The target is a bacterial CRM domain-containing protein, a member of a family known for binding RNA.

Target sequence: MTLNKAQLKTLKQLSHHLEPIILMGGKGLTEAVHKEIDLALDSHELIKIKLSSKEKAEKELLAETICKKHDATLIAQIGHVITIYRKSQKPSDSEGA

Starting binder, a helical miniprotein of 63 residues: ESFEEGLSEEEREAFREGLRLYRRFYRKIGLEPSAGIRSSVYAYFKNPKEFSSFIRYLREYLQ

In silico complex, binder last:
Amino acid sequence: MTLNKAQLKTLKQLSHHLEPIILMGGKGLTEAVHKEIDLALDSHELIKIKLSSKEKAEKELLAETICKKHDATLIAQIGHVITIYRKSQKPSDSEGA
Amino acid sequence: ESFEEGLSEEEREAFREGLRLYRRFYRKIGLEPSAGIRSSVYAYFKNPKEFSSFIRYLREYLQ
Repeated sequence: MTLNKAQLKTLKQLSHHLEPIILMGGKGLTEAVHKEIDLALDSHELIKIKLSSKEKAEKELLAETICKKHDATLIAQIGHVITIYRKSQKPSDSEGA
Repeated sequence: ESFEEGLSEEEREAFREGLRLYRRFYRKIGLEPSAGIRSSVYAYFKNPKEFSSFIRYLREYLQ
């Protein structure tokens, strides 16, 4: 699924009101972190991740690696934090439709 | 139902309001909310320093 330009902008604005729910430790992007990311995306769709690296090139590589591995869209990257989005595979919420 | 277990009445009302607003927000921007949307709102409530700003943003957006 591809988000349009307006959706990307609005999700970026909303993301300012969320806390990072995944904090990468000194071991970096481990298999345990990947599993945590997958579960968080399936539960919440829009998540913030605090990256383990201070280096610009390494942060960009981490962001690219995470988004590619999890088929997620990069919403924002500010400092050591990225916000990513992936539609959940859970069925639609029919309540309030 | 399990999302409301152990919550005060004030917390339950805040959760229900957040869920109502978040569903409306999703649909207004053209996204289909999944069944997991309730757990998303619950997760945001468990981080209270951001919950009030989250609700305020949604209300302002939906005006």

The site spans a helical face of the target (Thr10, Leu14, His17), the neighboring Leu18 and Glu19, a patch around His44 and Glu45, and the C-terminal tail around Asp93. All structures and binding outcomes here are computed, and none has been measured in an experiment.

## Trial 1: Ser40Gln

What does Ser40Gln do to affinity for the target?

Prediction: It reduces it.

Ser40, in the binder's third helix, rests against the target's His44. The longer glutamine keeps that contact and adds a hydrogen bond to the backbone of target Leu46. These contacts don't explain the drop, but they show that an extra hydrogen bond is no guarantee of improvement. The starting design remains the current lead.

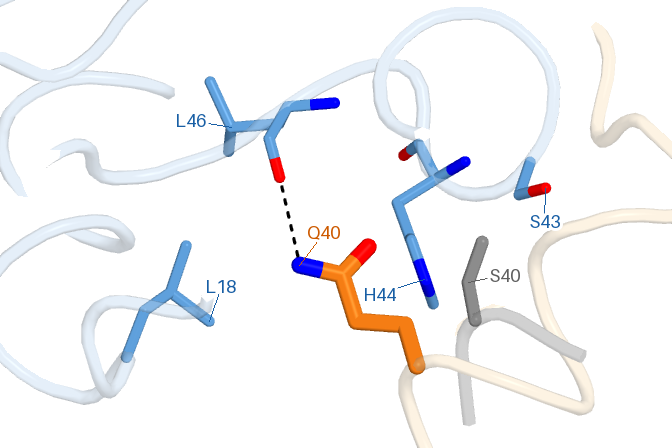
Ser40Gln near target Ser43, His44 and Leu46, with the old side chain in gray, the new one in orange and target residues in blue. In every panel, a dashed line is a polar contact in that particular model; the text goes by what most predictions agree on, which may be fewer bonds.

## Trial 2: Glu9Gly and Glu50Asn

Do Glu9Gly and Glu50Asn together leave binding intact?

Prediction: Yes, and they improve it.

Binder position 9 has no lasting target contact before or after. Glu50, in the fourth helix, puts its negative charge close to the target's Glu19, whereas neutral asparagine hydrogen-bonds to that residue. Relief of repulsion is a plausible explanation, though neither change is tested alone. Both are carried forward.

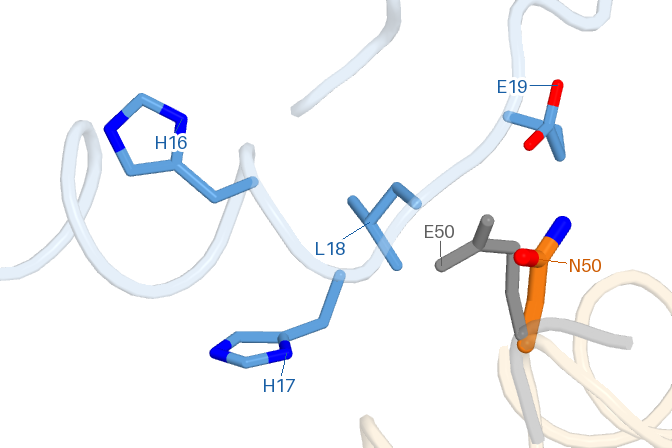
Glu50Asn beside target His17, Leu18 and Glu19.

## Trial 3: Glu5Ala and Ser40Ala

Would Glu5Ala with Ser40Ala hurt how the binder sticks to the target?

Prediction: Yes, the pair is expected to hurt.

Position 5, in the binder's first helix, makes no stable target contact either way. In the current lead, Ser40 hydrogen-bonds to the target's His44 and Ser43 backbone. Alanine still touches His44 but lacks the hydroxyl for those bonds. That may be the cost, although Glu5Ala could contribute. Neither is kept.

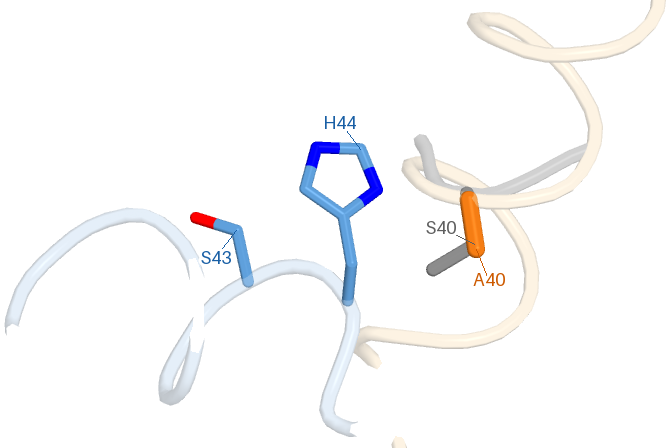
Ser40Ala with target Ser43 and His44.

## Trial 4: Arg38Phe

Does Arg38Phe affect how the binder binds the target?

Prediction: It seems to, as binding weakens sharply.

Neither side chain at this third-helix position holds a steady contact with the target. The losses come nearby: binder Pro33 and Ile37 stop nestling against target Asp93, and Ser40 loses its bond to target Ser43. Arginine may help indirectly, through its positive charge near the acidic tail or by supporting the binder's local shape. Arg38 stays.

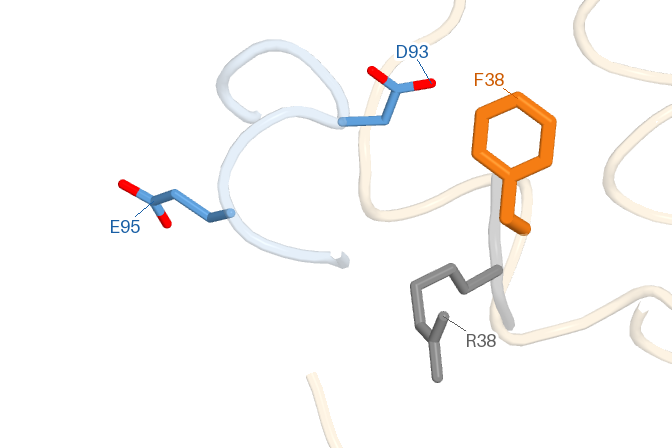
Arg38Phe with target Asp93 and Glu95.

## Trial 5: Tyr61His

Does the Tyr61His variant bind better or worse than the current lead?

Prediction: Much worse.

Tyr61, near the end of the binder's fourth helix, lies against target Thr10, and so does histidine. The smaller, more polar ring may cover that spot less well. The distant contacts of binder Pro33 and Ile37 with target Asp93 also disappear, which the local swap doesn't readily explain. The change is dropped.

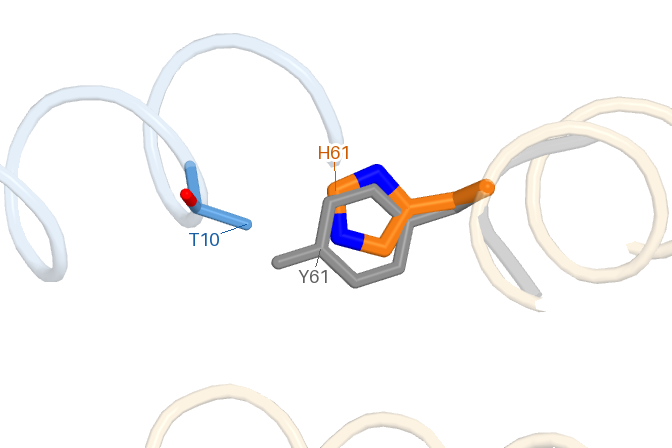
Tyr61His next to target Thr10.

## Trial 6: Arg27Tyr

Should Arg27Tyr be avoided?

Prediction: Yes, binding drops steeply.

Arg27, in the binder's second helix, has no persistent target contact in the current lead, and tyrosine only grazes target Asp93. Elsewhere, some hydrogen bonds appear while binder Phe54 loses touch with target Leu18. The contacts give no clear cause, though removing a positive charge near the acidic tail could matter. Arg27 is retained.

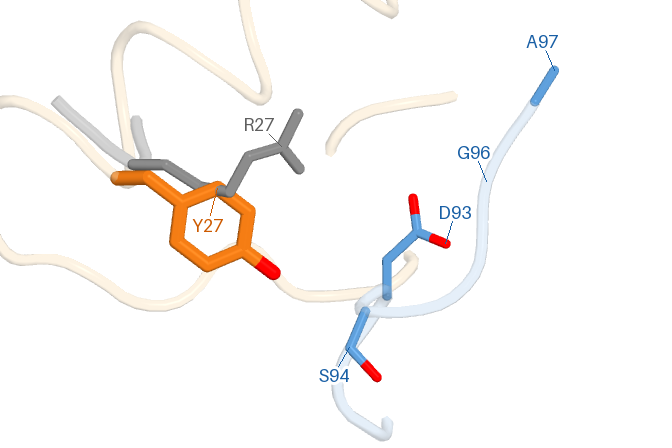
Arg27Tyr with target Asp93, Ser94, Gly96 and Ala97.

## Trial 7: Leu31His and Leu58Ile

What do Leu31His and Leu58Ile do to affinity?

Prediction: They reduce it greatly.

Leu31, in the loop after the binder's second helix, leans on target Tyr85, while Leu58 in the fourth helix just brushes target Leu14. The variant cannot be placed reliably on the target, so its contacts are unknown. Polar histidine may suit a leucine's spot poorly, or beta-branched isoleucine may disturb the helix. The trial can't separate them, and both are discarded.

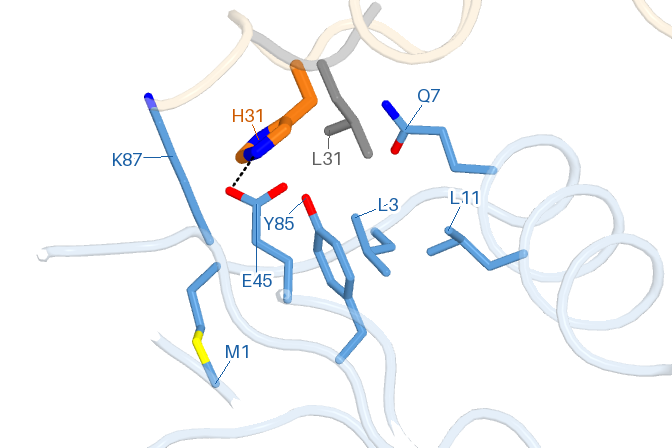
Leu31His among target Leu3, Gln7, Leu11 and Tyr85.

## Trial 8: Phe25Val

Does Phe25Val leave binding intact?

Prediction: No, it impairs binding severely.

From the binder's second helix, Phe25 spans target Thr10 and Leu14. Valine reaches only Leu14. Binder Tyr26 and Ile29 pick up contacts on the same target helix, but Pro33 loses its hold on target Asp93. Being hydrophobic is apparently not enough here, and the ring's reach probably matters. Phe25 stays.

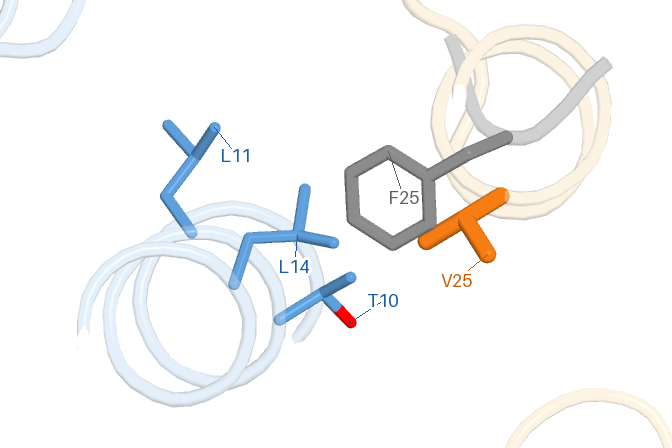
Phe25Val against target Thr10, Leu11 and Leu14.

## Trial 9: Ala43Ser and Tyr61Gly

Would Ala43Ser with Tyr61Gly hurt binding?

Prediction: Yes, badly.

In the current lead, binder Ala43 in the third helix skims target His44, and Tyr61 covers target Thr10. The variant yields no trustworthy model of the complex. Glycine removes the ring entirely and tends to loosen helices, so harm there would fit the Tyr61His result, but the more polar serine may share the blame. Neither is carried forward.

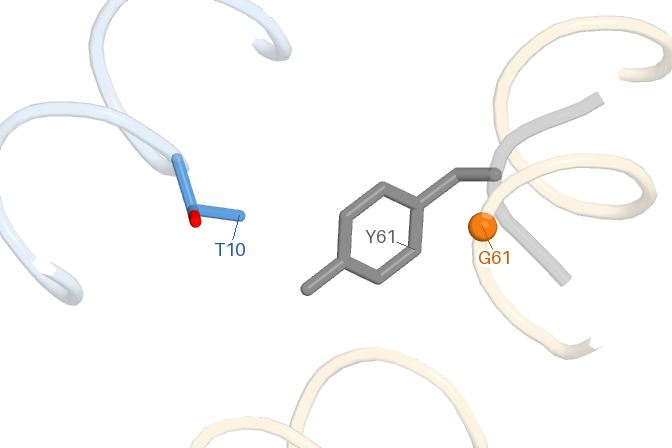
Tyr61Gly beside target Thr10.

## Trial 10: Arg23His

Does Arg23His affect binding to the target?

Prediction: It seems to, and binding is far weaker.

Arg23, in the binder's second helix, forms a salt bridge with target Asp93 and lies along Glu95. Histidine, shorter and mostly uncharged, makes only glancing contact with Asp93. Binder Pro33 and Ile37 also lose their packing against that residue, suggesting that the salt bridge helps hold the tail in place. The lead is unchanged.

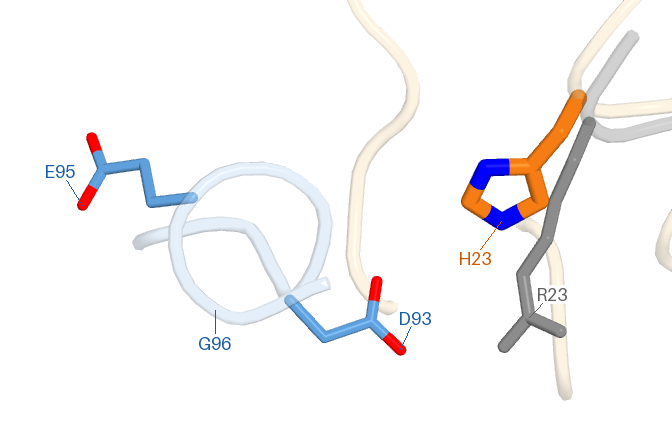
Arg23His with target Asp93, Glu95 and Gly96.

## Trial 11: Ser53Lys

Is the Ser53Lys variant a better or worse binder than the current lead?

Prediction: Worse.

Ser53, in the binder's fourth helix, sits against target His17. Lysine gives up that contact and forms a salt bridge with target Glu19. An exposed salt bridge often gains little because water competes for both charges, so it may not repay the lost fit against His17. Ser53 is kept.

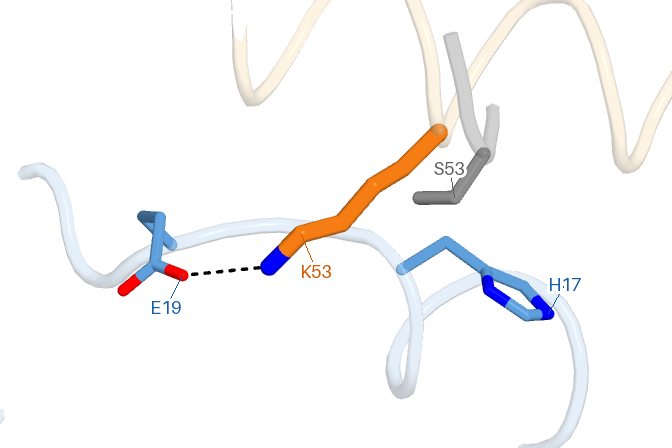
Ser53Lys with target His17 and Glu19.

## Trial 12: Arg23Glu

Should Arg23Glu be avoided?

Prediction: Yes, binding falls a long way.

Glutamate loses the arginine's contacts with target Asp93 and Glu95 and brings a like charge toward them. The backbone hydrogen bonds from binder Pro33 to target Asp93 and from binder Ala35 to target Pro91 vanish too. Together with Arg23His, this suggests the tail needs a long, positive partner here. Arg23 stays.

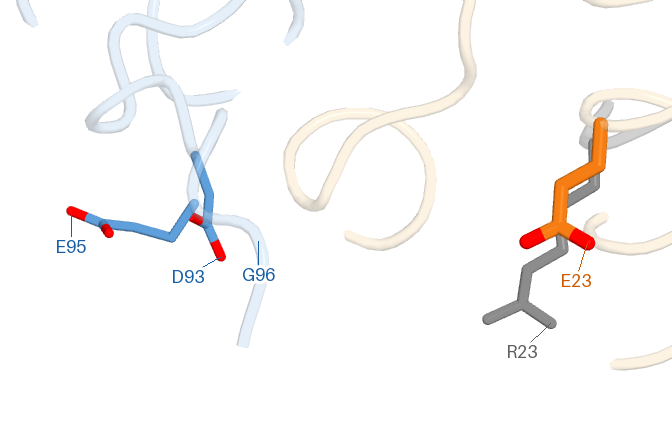
Arg23Glu with target Asp93, Glu95 and Gly96.

## Trial 13: Leu31Tyr

What does Leu31Tyr do to affinity?

Prediction: It reduces it drastically.

Binder Leu31 normally rests on target Tyr85. With tyrosine in its place, no dependable binding position emerges, so there are no new contacts to inspect. This time the change is isolated, and both rings tried here accompany the same result. The spot may need a compact aliphatic side chain. Leu31 remains.

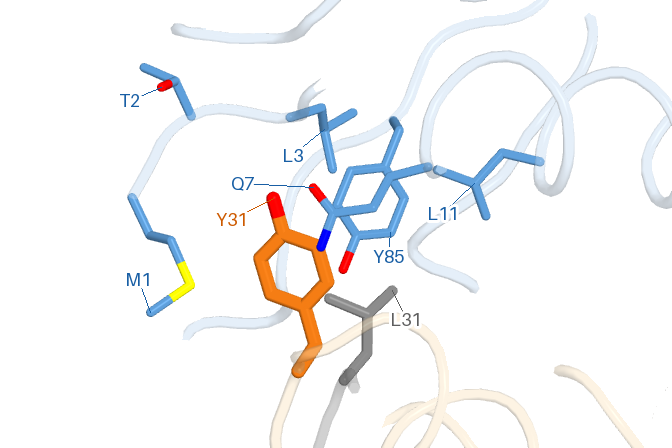
Leu31Tyr among target Leu3, Gln7, Leu11 and Tyr85.

## Trial 14: Arg38His

Does Arg38His leave binding intact?

Prediction: No, it impairs binding heavily.

Like arginine, histidine makes no sustained target contact. New hydrogen bonds form elsewhere to target His44 and Glu45, but binder Pro33 and Ile37 again slip off target Asp93. A polar ring does not rescue what a nonpolar one lost, which hints that arginine's charge or flexibility is what counts. The change is not kept.

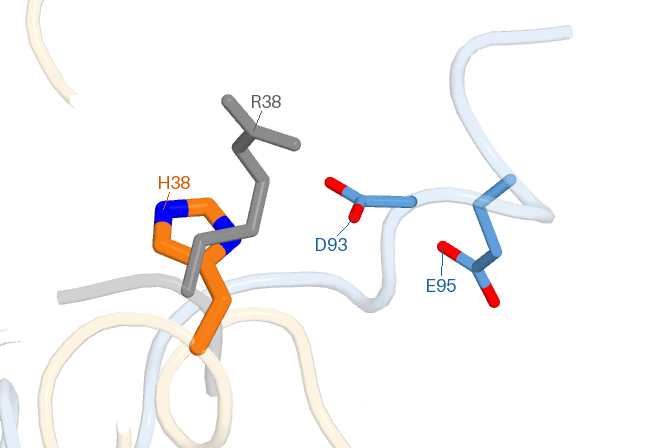
Arg38His with target Asp93 and Glu95.

## Trial 15: Ala43Leu

Would Ala43Leu hurt how the binder sticks?

Prediction: No, it should actually help.

Binder Ala43 hardly reaches target His44. Leucine settles against both His44 and the target's Ile21, probably burying nonpolar surface that a methyl group leaves open. It also suits a helix well. This variant becomes the current lead.

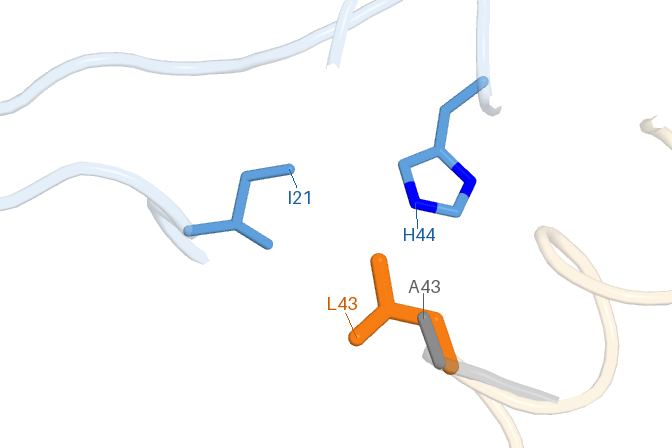
Ala43Leu with target Ile21 and His44.

## Trial 16: Ser40Gln

Does Ser40Gln affect binding now that the lead carries Gly9, Leu43 and Asn50?

Prediction: It seems to, and binding improves.

Glutamine gives up serine's hydrogen bonds to target Ser43 and His44 and lies across His44 and Glu45. Binder Leu31 gains contact with target Leu11, and Ser39 forms a backbone hydrogen bond to His44, while a few contacts go, including binder Tyr22 with target Leu14.

The same change was predicted to hurt in trial 1, where glutamine reached toward target Leu46. Binder Leu43, one helical turn away, may now steer it differently, though the other intervening changes can't be excluded. Gln40 is kept.

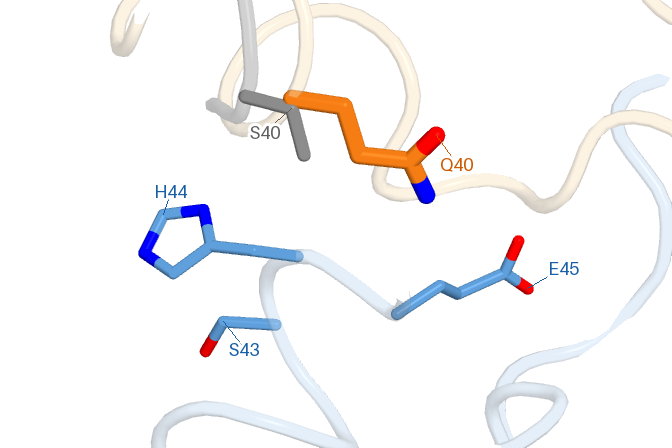
Ser40Gln with target Ser43, His44 and Glu45.

## What this target wants

The best design carries Glu9Gly, Ser40Gln, Ala43Leu and Glu50Asn. It is predicted to bind far better than the starting design, with a confidently modeled interface.

Final sequence: ESFEEGLSGEEREAFREGLRLYRRFYRKIGLEPSAGIRSQVYLYFKNPKNFSSFIRYLREYLQ

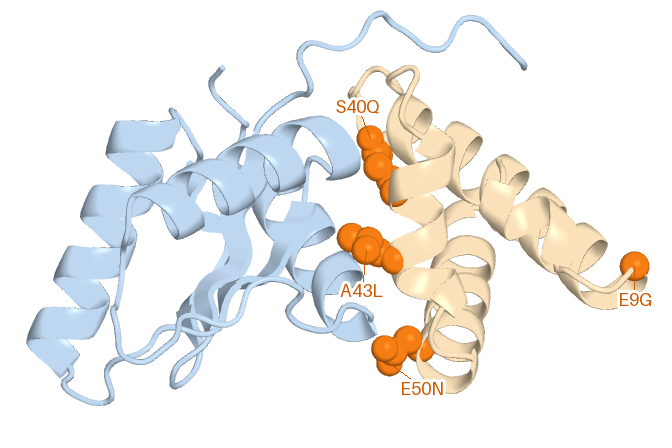
The final complex, with the target in pale blue, the binder in pale orange and side chains that differ from the start as orange spheres.

Along the target's helical face, the predictions favor large aromatic side chains: binder Phe25 over Thr10 and Leu14, and Tyr61 over Thr10. Binder Tyr44, Phe54 and Tyr57 also cover Leu14 and His17, though they were never varied. At binder position 31, leucine is preferred against target Leu11 and Tyr85.

Around the target's His44, the models favor a hydrophobic leucine at binder position 43, reaching Leu18 and Ile21 as well, with glutamine at 40 in that setting. Near target His17 and Glu19, they favor a small serine at 53 and, on the evidence of a paired change, neutral asparagine at 50.

For the acidic tail, the predictions favor arginines: binder Arg23 for its salt bridge to Asp93, Arg27, which reaches Gly96 and Ala97 in the final model, and Arg38, despite its lack of direct contact. Binder Pro33 and Ala35 secure the tail through backbone hydrogen bonds.

The predictions argue against replacing those arginines, shrinking the aromatics at 25 and 61, putting a ring at 31, or facing the target's acidic residues with more negative charge. They also caution against judging a change by one new hydrogen bond or salt bridge, since its value can depend on what it displaces and what surrounds it.